User: The target is UPF0235 protein PHYC_00825 from Phycisphaerae: MRVKIEEEAKSRGSPPACRLSVKVVPGSRKSQIVGVLGDRLKIKVAAPPEDGRANRAMCELLAGALGISSRGVSVIAGLTHPEKTVRVEGLTGPQVRTRLGV

The starting antibody Fv, with heavy (HC) and light (LC) chains each numbered sequentially, is: VH: QVQLLQGGAGLLKPSETLSLTCAVYGGSFSGYAWSWIRQPPGKGLEWIGEIFSNGYTNYNPSLESRISISVDTSKNQVFLRVRFVTAADTAVYFCSGSDISGDLPRTFDIWGQGTMVTVSS VL: DIVMTQSPLSLPVTPGEPASISCRSSQSFLNGVPSNNLVWYLQKPGQAPHLLIYLASTRFSGVPGRFSGSGSGTDFTLKISRVEVEDVGVYYCMQHFLGIFTFGQGTKLEIK

Computed backbone of the complex, before any changes:
Amino acid sequence: MRVKIEEEAKSRGSPPACRLSVKVVPGSRKSQIVGVLGDRLKIKVAAPPEDGRANRAMCELLAGALGISSRGVSVIAGLTHPEKTVRVEGLTGPQVRTRLGV
Amino acid sequence: QVQLLQGGAGLLKPSETLSLTCAVYGGSFSGYAWSWIRQPPGKGLEWIGEIFSNGYTNYNPSLESRISISVDTSKNQVFLRVRFVTAADTAVYFCSGSDISGDLPRTFDIWGQGTMVTVSS
Amino acid sequence: DIVMTQSPLSLPVTPGEPASISCRSSQSFLNGVPSNNLVWYLQKPGQAPHLLIYLASTRFSGVPGRFSGSGSGTDFTLKISRVEVEDVGVYYCMQHFLGIFTFGQGTKLEIK
Repeated sequence: MRVKIEEEAKSRGSPPACRLSVKVVPGSRKSQIVGVLGDRLKIKVAAPPEDGRANRAMCELLAGALGISSRGVSVIAGLTHPEKTVRVEGLTGPQVRTRLGV
Repeated sequence: QVQLLQGGAGLLKPSETLSLTCAVYGGSFSGYAWSWIRQPPGKGLEWIGEIFSNGYTNYNPSLESRISISVDTSKNQVFLRVRFVTAADTAVYFCSGSDISGDLPRTFDIWGQGTMVTVSS
Repeated sequence: DIVMTQSPLSLPVTPGEPASISCRSSQSFLNGVPSNNLVWYLQKPGQAPHLLIYLASTRFSGVPGRFSGSGSGTDFTLKISRVEVEDVGVYYCMQHFLGIFTFGQGTKLEIK
């Protein structure tokens, strides 16, 4: 089963965007992409869950792994749930897949 | 056609900082992620880390505490620093590029000539 | 953590005969399907490595047809149908997973 990456419908003049399925798992001293669980990218986040800190830390980690600005990475579903949907702006689905090695 | 020219360090004493440069010519700097890869004499290849043109880095976890990779996008240059070197850091160091502009899988398709670094005992 | 294990580590061959090198990924992540992006490199004596094969089986531009790759999942093979003297060197497999690049130990191909 491959990590679920869904491309968004392309609007005229807009950059590409896609949606990445993730699973956040508890606690490590360091935020880290740690594996794949089903069709979700499995991520450990060091930050506490309160005030969106875990989501921000996760998005910063993903942006780094993808080589893009963290402004292009946001949680769009599952804001308070460990299973989340992350929007990635500026890369196609295949580009996200190749940059992550999934 | 992209070409890589390496410069820097040769002979170091233990505890010194290794500093290497990689100059990128003839192509798209931002279309590649840049890596450092090393090879101790008679041994295999070890990936050290990579950097994207926006400055973001991924490091080999076994080396991460001592490694710093940076870029100067105005000069199309990539740098490697390795702190607190020992004889175990003696190796040929390569810079290499991985095309990230397309959707093909990651490879190291461009390599510098290699720089031999010797850490005295 | 992925470990790439090559076999054999030393491969003496007679020119004109076939050669086969195996590479196994230790990818044991639960529910993960490894990318089929297995990459092979050749490092000729005194040179930087150069790309031979990517996506397990796709030859890079300029690579002679005697080189072929196969495999999927965790088990991969590089074959040389008829070894030539210029094929001497160390062969490395590599895989990229979750931001980390991992090389096999290398297989030294040498002429008997």

Advisor: Every structure and binding outcome here is a computational prediction, not a measurement.

User: Imagine a mutant differing from the start only by HC D103E + LC N31D. How would its affinity compare?

Advisor: It is predicted to be higher, making this the current lead. In CDR-H3, HC E103 keeps the contact with target P94 and adds a hydrogen bond to T92, plausibly through glutamate's longer reach. LC 31 in CDR-L1 stays peripheral, while LC H96 gains contact with target G101. Neither substitution can be credited alone.

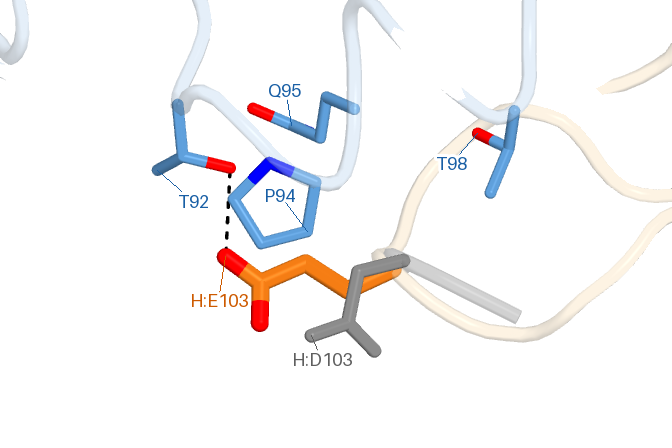
HC D103E is shown near target T92, P94, Q95 and T98, with the old side chain gray, the new one orange and target residues blue. Dashes in these pictures mark polar contacts in a single prediction; only those that persist from model to model count as bonds in the text.

User: Is HC N54L + HC L104E a gain-of-affinity pair?

Advisor: Yes, predicted affinity improves, and both join the current lead. In CDR-H2, HC 54 trades a hydrogen bond to the target's G64 backbone and contact with G67 for packing against I68, a reasonable nonpolar match for leucine. HC 104 only grazes target T98 either way, and the HC G102 backbone gains a hydrogen bond to target Q95.

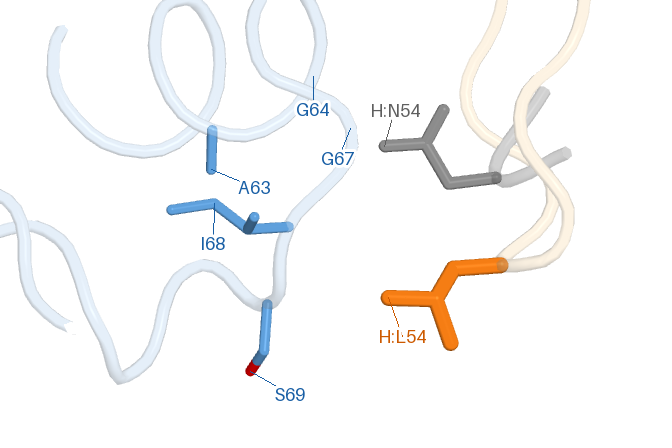
HC N54L is shown with target G64, G67 and I68.

User: Rate HC N58W + LC G32R as positive, negative or null for affinity.

Advisor: Null, most likely, by prediction, so the current lead stays. HC W58 rests against target A65, which asparagine only brushes, while LC R32 loses glycine's faint contacts with target M1 and V36. LC L98 gains a backbone hydrogen bond with target G101, but HC G102 loses its bond to target Q95, so the changes may cancel.

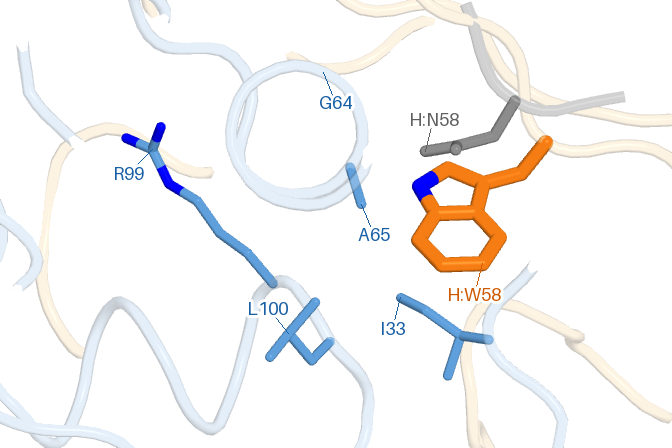
HC N58W is shown with target G64 and A65.

User: Would HC R106K + LC H96F tighten or loosen the grip on the target?

Advisor: Likely neither, as modelled, and neither is kept. HC K106 preserves arginine's charge and its contact with target T98. In CDR-L3, LC F96 retains histidine's contacts with target R99 and G101 and adds L100, without evident benefit.

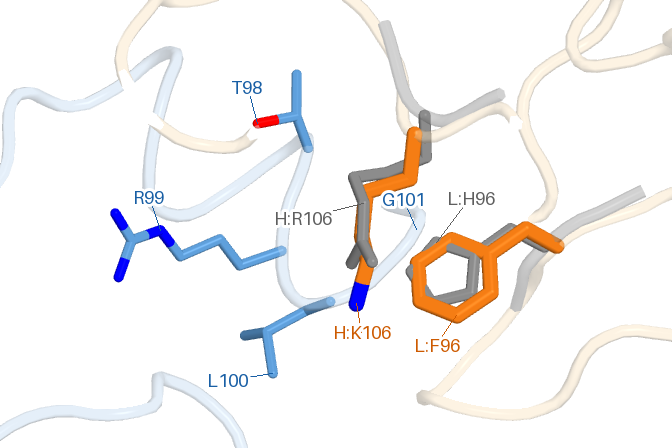
LC H96F and HC R106K are shown with target T98, R99, L100 and G101.

User: Suppose the current lead changes only by HC F52I + HC R106W. How would affinity compare?

Advisor: It is predicted to be far lower. In the current lead, HC F52 lies against target L66 and G67, and HC R106 against target T98. The mutant cannot be placed reliably on the target, so there are no new contacts to explain the loss.

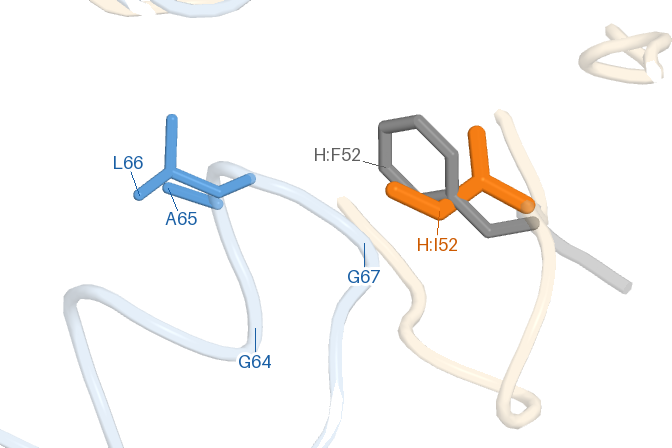
HC F52I is laid onto the earlier design's pose beside target G64, A65, L66 and G67.

User: Does LC G32V + LC F97N gain affinity?

Advisor: No, predicted affinity falls sharply. LC F97 packs against target V36, whereas asparagine only skims target L100 and G101. LC 32 remains marginal. Losing the aromatic ring's nonpolar contact is a plausible cause, though the pair does not isolate it.

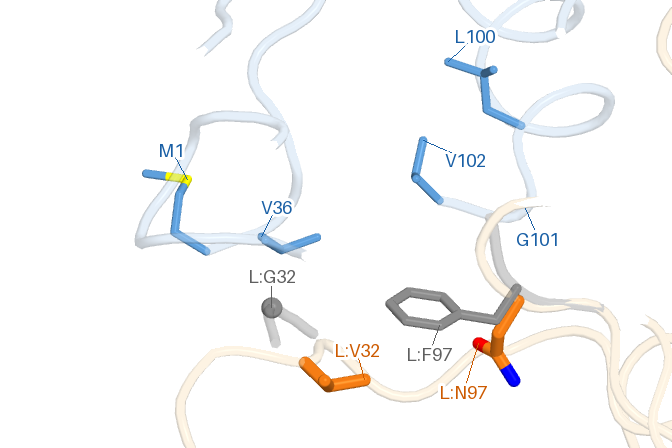
LC F97N and LC G32V are shown with target M1, V36, L100 and G101.

User: Is LC H96T + LC L98F positive, negative or null?

Advisor: Strongly negative, the prediction suggests. LC T96 weakens histidine's contacts with target R99 and G101. LC F98 keeps the backbone bond with target L100 and spreads beyond I33 and G35 to V34, V36, L41 and V102. Meanwhile HC F52, L54 and Y56 lose contact with target L66, I68 and G64, respectively. Extra bulk under one loop may unseat another.

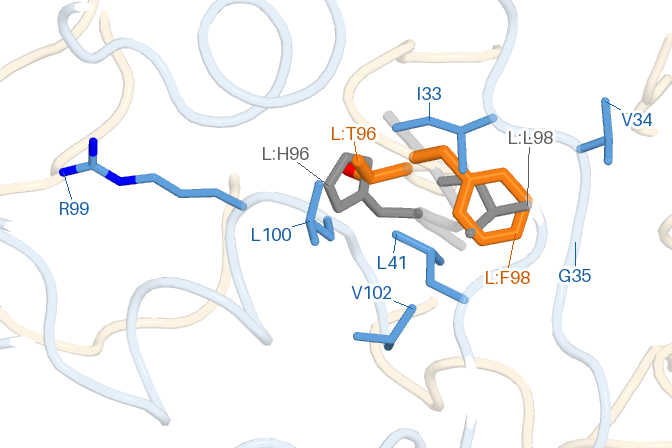
LC L98F and LC H96T are shown with target I33, V34, L41, R99 and L100.

User: Would HC F52L + HC I100R tighten or loosen the grip?

Advisor: Loosen it, in the model. HC L52 gives up the ring's packing against target L66 and G67, merely brushing G64 and A65. HC R100 keeps isoleucine's backbone bond and packing with target R99 and adds a hydrogen bond to the target's L66 backbone. However, it brings positive charge near target R99, so repulsion and lost packing could both contribute.

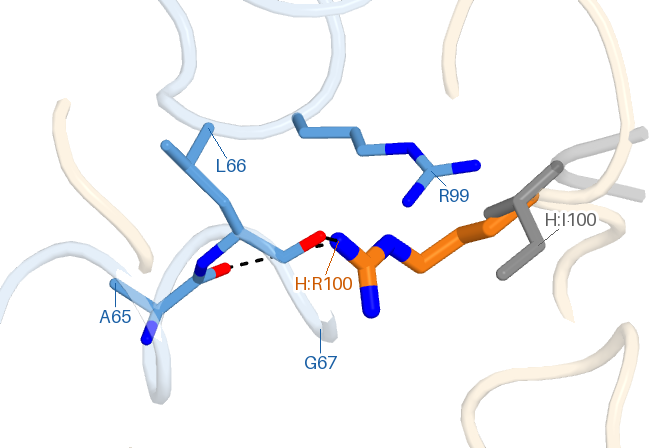
HC I100R is shown with target L66 and R99.

User: Picture the current lead with only HC L54S + HC S101F changed. How does affinity compare?

Advisor: It is expected to be much lower. HC S54 loses leucine's contact with target I68, and HC F101, like the serine it replaces, hardly engages the target. Contacts from HC F52 to target L66 and HC Y56 to target G67 also go, as does the HC G102 bond to target Q95, suggesting both loops sit less well.

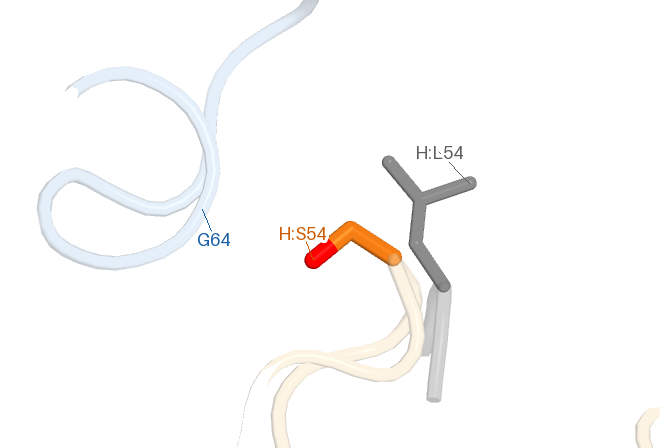
HC L54S is shown near target G64, with the old binder laid onto the new pose.

User: Is HC G102W + LC G32A a gain-of-affinity pair?

Advisor: No, it greatly reduces computed affinity. LC A32 meets target V36 more closely than glycine does, but HC W102 loses the backbone hydrogen bond to target Q95 and only grazes Q95 and T98. Glycine may allow a loop shape or close approach that a side chain hinders.

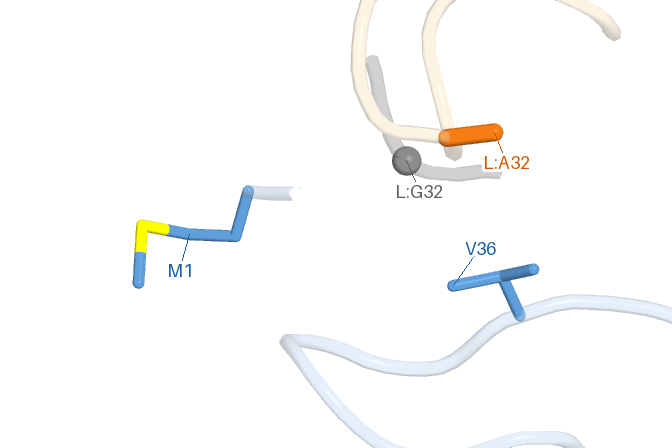
LC G32A is shown with target M1 and V36.

User: Rate HC F52L + LC F97I as positive, negative or null.

Advisor: Negative, most likely, by prediction. Packing of HC 52 against target L66 and G67 fades to light contact, and LC 97 leaves target V36 to skim L100 and G101. Both replacements are hydrophobic, so ring size or shape probably matters at one or both sites.

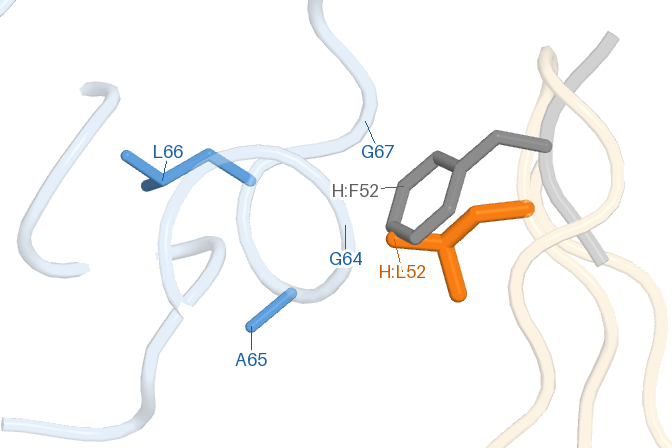
HC F52L is shown with target G64, A65, L66 and G67.

User: Would HC Y56N + LC G32D tighten or loosen the grip?

Advisor: Tighten it, as modelled, and this mutant becomes the current lead. HC Y56 lies against target G64, G67 and I68; asparagine keeps the glycine contacts and hydrogen-bonds to the backbone of target A63 and I68. LC D32 turns a glancing contact into a hydrogen bond with the target's V36 backbone. Short polar side chains seem to suit these exposed backbone groups, though their separate effects are unknown.

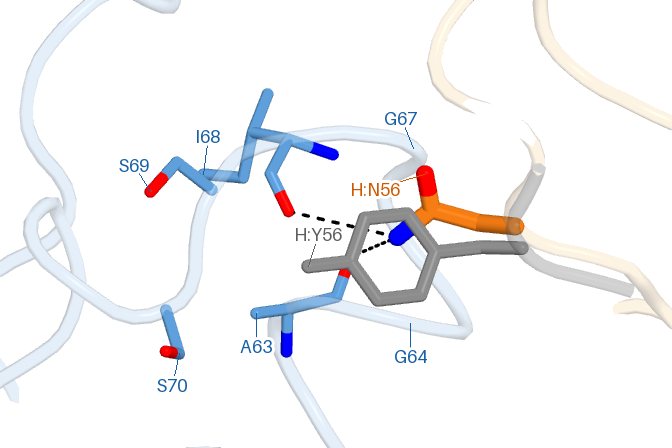
HC Y56N is shown with target A63, G64, G67 and I68.

User: Imagine adding only HC S101Y + HC G102V. How would affinity compare?

Advisor: It is predicted to be far below the current lead's. The backbone bond to target Q95 passes from HC 102 to the previously marginal HC 101, while LC D32 loses its bond to target V36 and LC F97 its contact with target V102. Bonding to target Q95 from another position is apparently not enough.

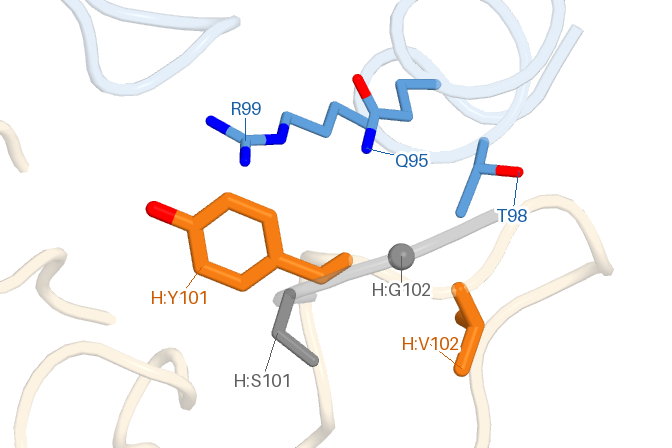
HC G102V and HC S101Y are shown with target Q95, T98 and R99.

User: Does LC D31M + LC G99E gain affinity?

Advisor: No, modelled affinity drops steeply. The binder shifts, and LC 99 goes from brushing target R99 and L100 to brushing S28, R29, Q32 and K44. LC M31 loses aspartate's faint contacts, and LC D32 and F97 lose their hold on target V36. Glutamate may not fit where glycine sits.

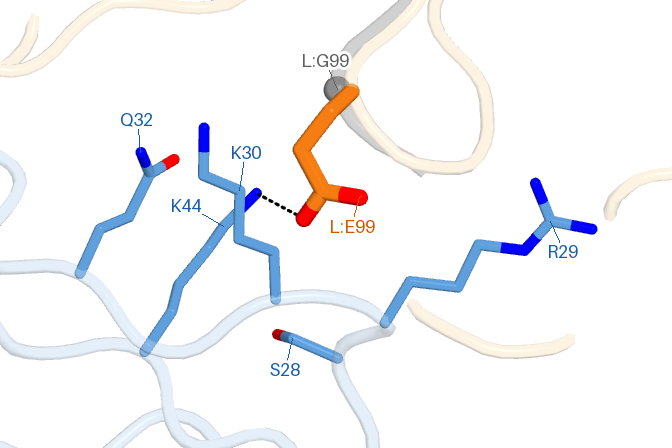
LC G99E is shown near target S28, R29, Q32 and K44, with the old binder laid onto the new pose.

User: How does HC G102S + LC L98K rate: positive, negative or null?

Advisor: Strongly negative, by prediction. Even serine at HC 102 loses the bond to target Q95, and HC R106 comes off target T98. LC K98 keeps the backbone bond with target L100 and adds a hydrogen bond to the V34 backbone, but loses G35. Placing its charge against nonpolar target I33 and V34 may also be costly.

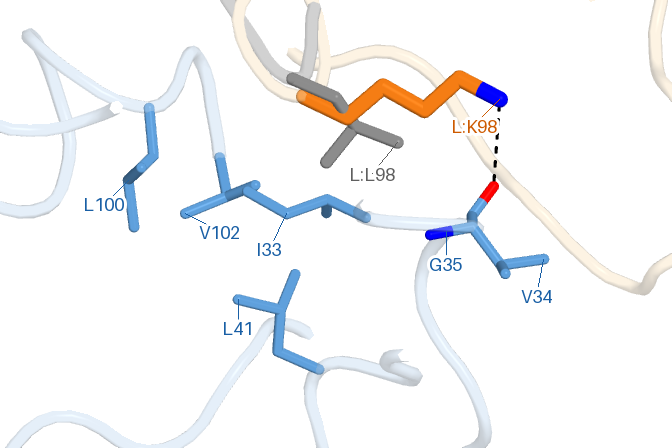
LC L98K is shown with target I33, V34, G35 and L100.

User: Would HC G102I + LC L30M tighten or loosen the grip?

Advisor: Loosen it greatly, in the model. HC I102 loses glycine's bond to target Q95. Hydrogen bonds from LC D32 to target V36 and LC H96 to target T98 also vanish, although the HC E103 backbone gains one to T98. LC 30 makes no lasting contact either way, so the HC substitution is the likelier cause.

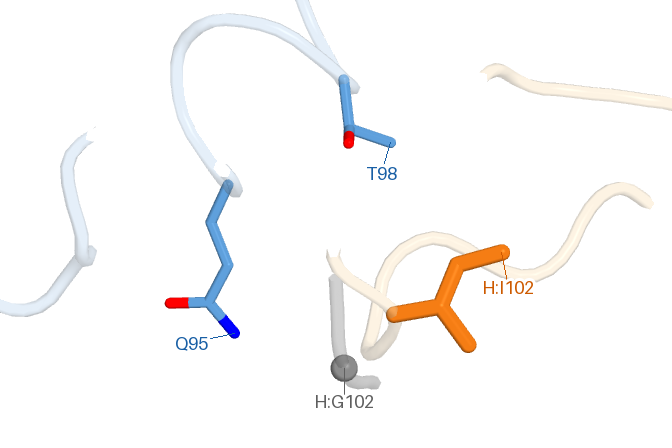
HC G102I is shown with target Q95 and T98.

User: Which design is best overall?

Advisor: The current lead, predicted to be far better than the start, carries HC N54L + Y56N + D103E + L104E and LC N31D + G32D: VH: QVQLLQGGAGLLKPSETLSLTCAVYGGSFSGYAWSWIRQPPGKGLEWIGEIFSLGNTNYNPSLESRISISVDTSKNQVFLRVRFVTAADTAVYFCSGSDISGEEPRTFDIWGQGTMVTVSS VL: DIVMTQSPLSLPVTPGEPASISCRSSQSFLDDVPSNNLVWYLQKPGQAPHLLIYLASTRFSGVPGRFSGSGSGTDFTLKISRVEVEDVGVYYCMQHFLGIFTFGQGTKLEIK

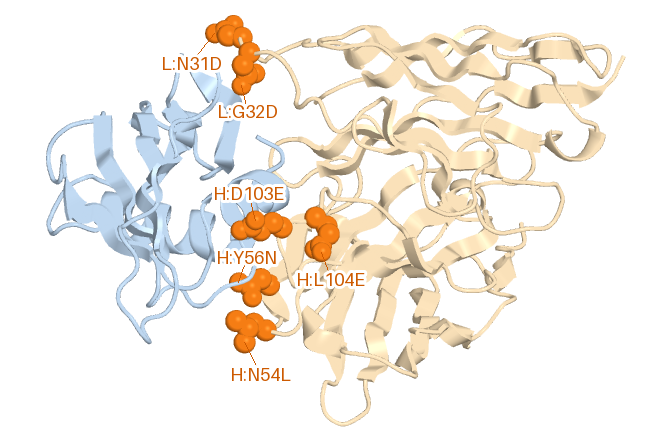
The final complex shows the target in pale blue, the binder in pale orange and side chains that differ from the start as orange spheres.

User: What does this target want from a binder?

Advisor: The predictions favor nonpolar packing flanked by hydrogen bonds, many involving backbone. Along target A63 to I68, that means phenylalanine at HC 52, leucine at HC 54 and asparagine at HC 56. Along target T92 to R99, they favor isoleucine at HC 100, glycine at HC 102, glutamate at HC 103 despite nearby target E7, and arginine or lysine at HC 106. Framework HC E64 adds a salt bridge to target K30.

Around target I33 to V36 and R99 to V102, they favor aspartate at LC 32, a ring at LC 96, phenylalanine at LC 97 and leucine at LC 98.

Since substitutions come in pairs, single-position advice is an inference. Still, the predictions argue against replacing HC G102 or LC G99, removing the rings at HC 52 or LC 97, adding bulk or charge at LC 98, or putting positive charge beside target R99. Extra contacts at one site may not repay losses elsewhere.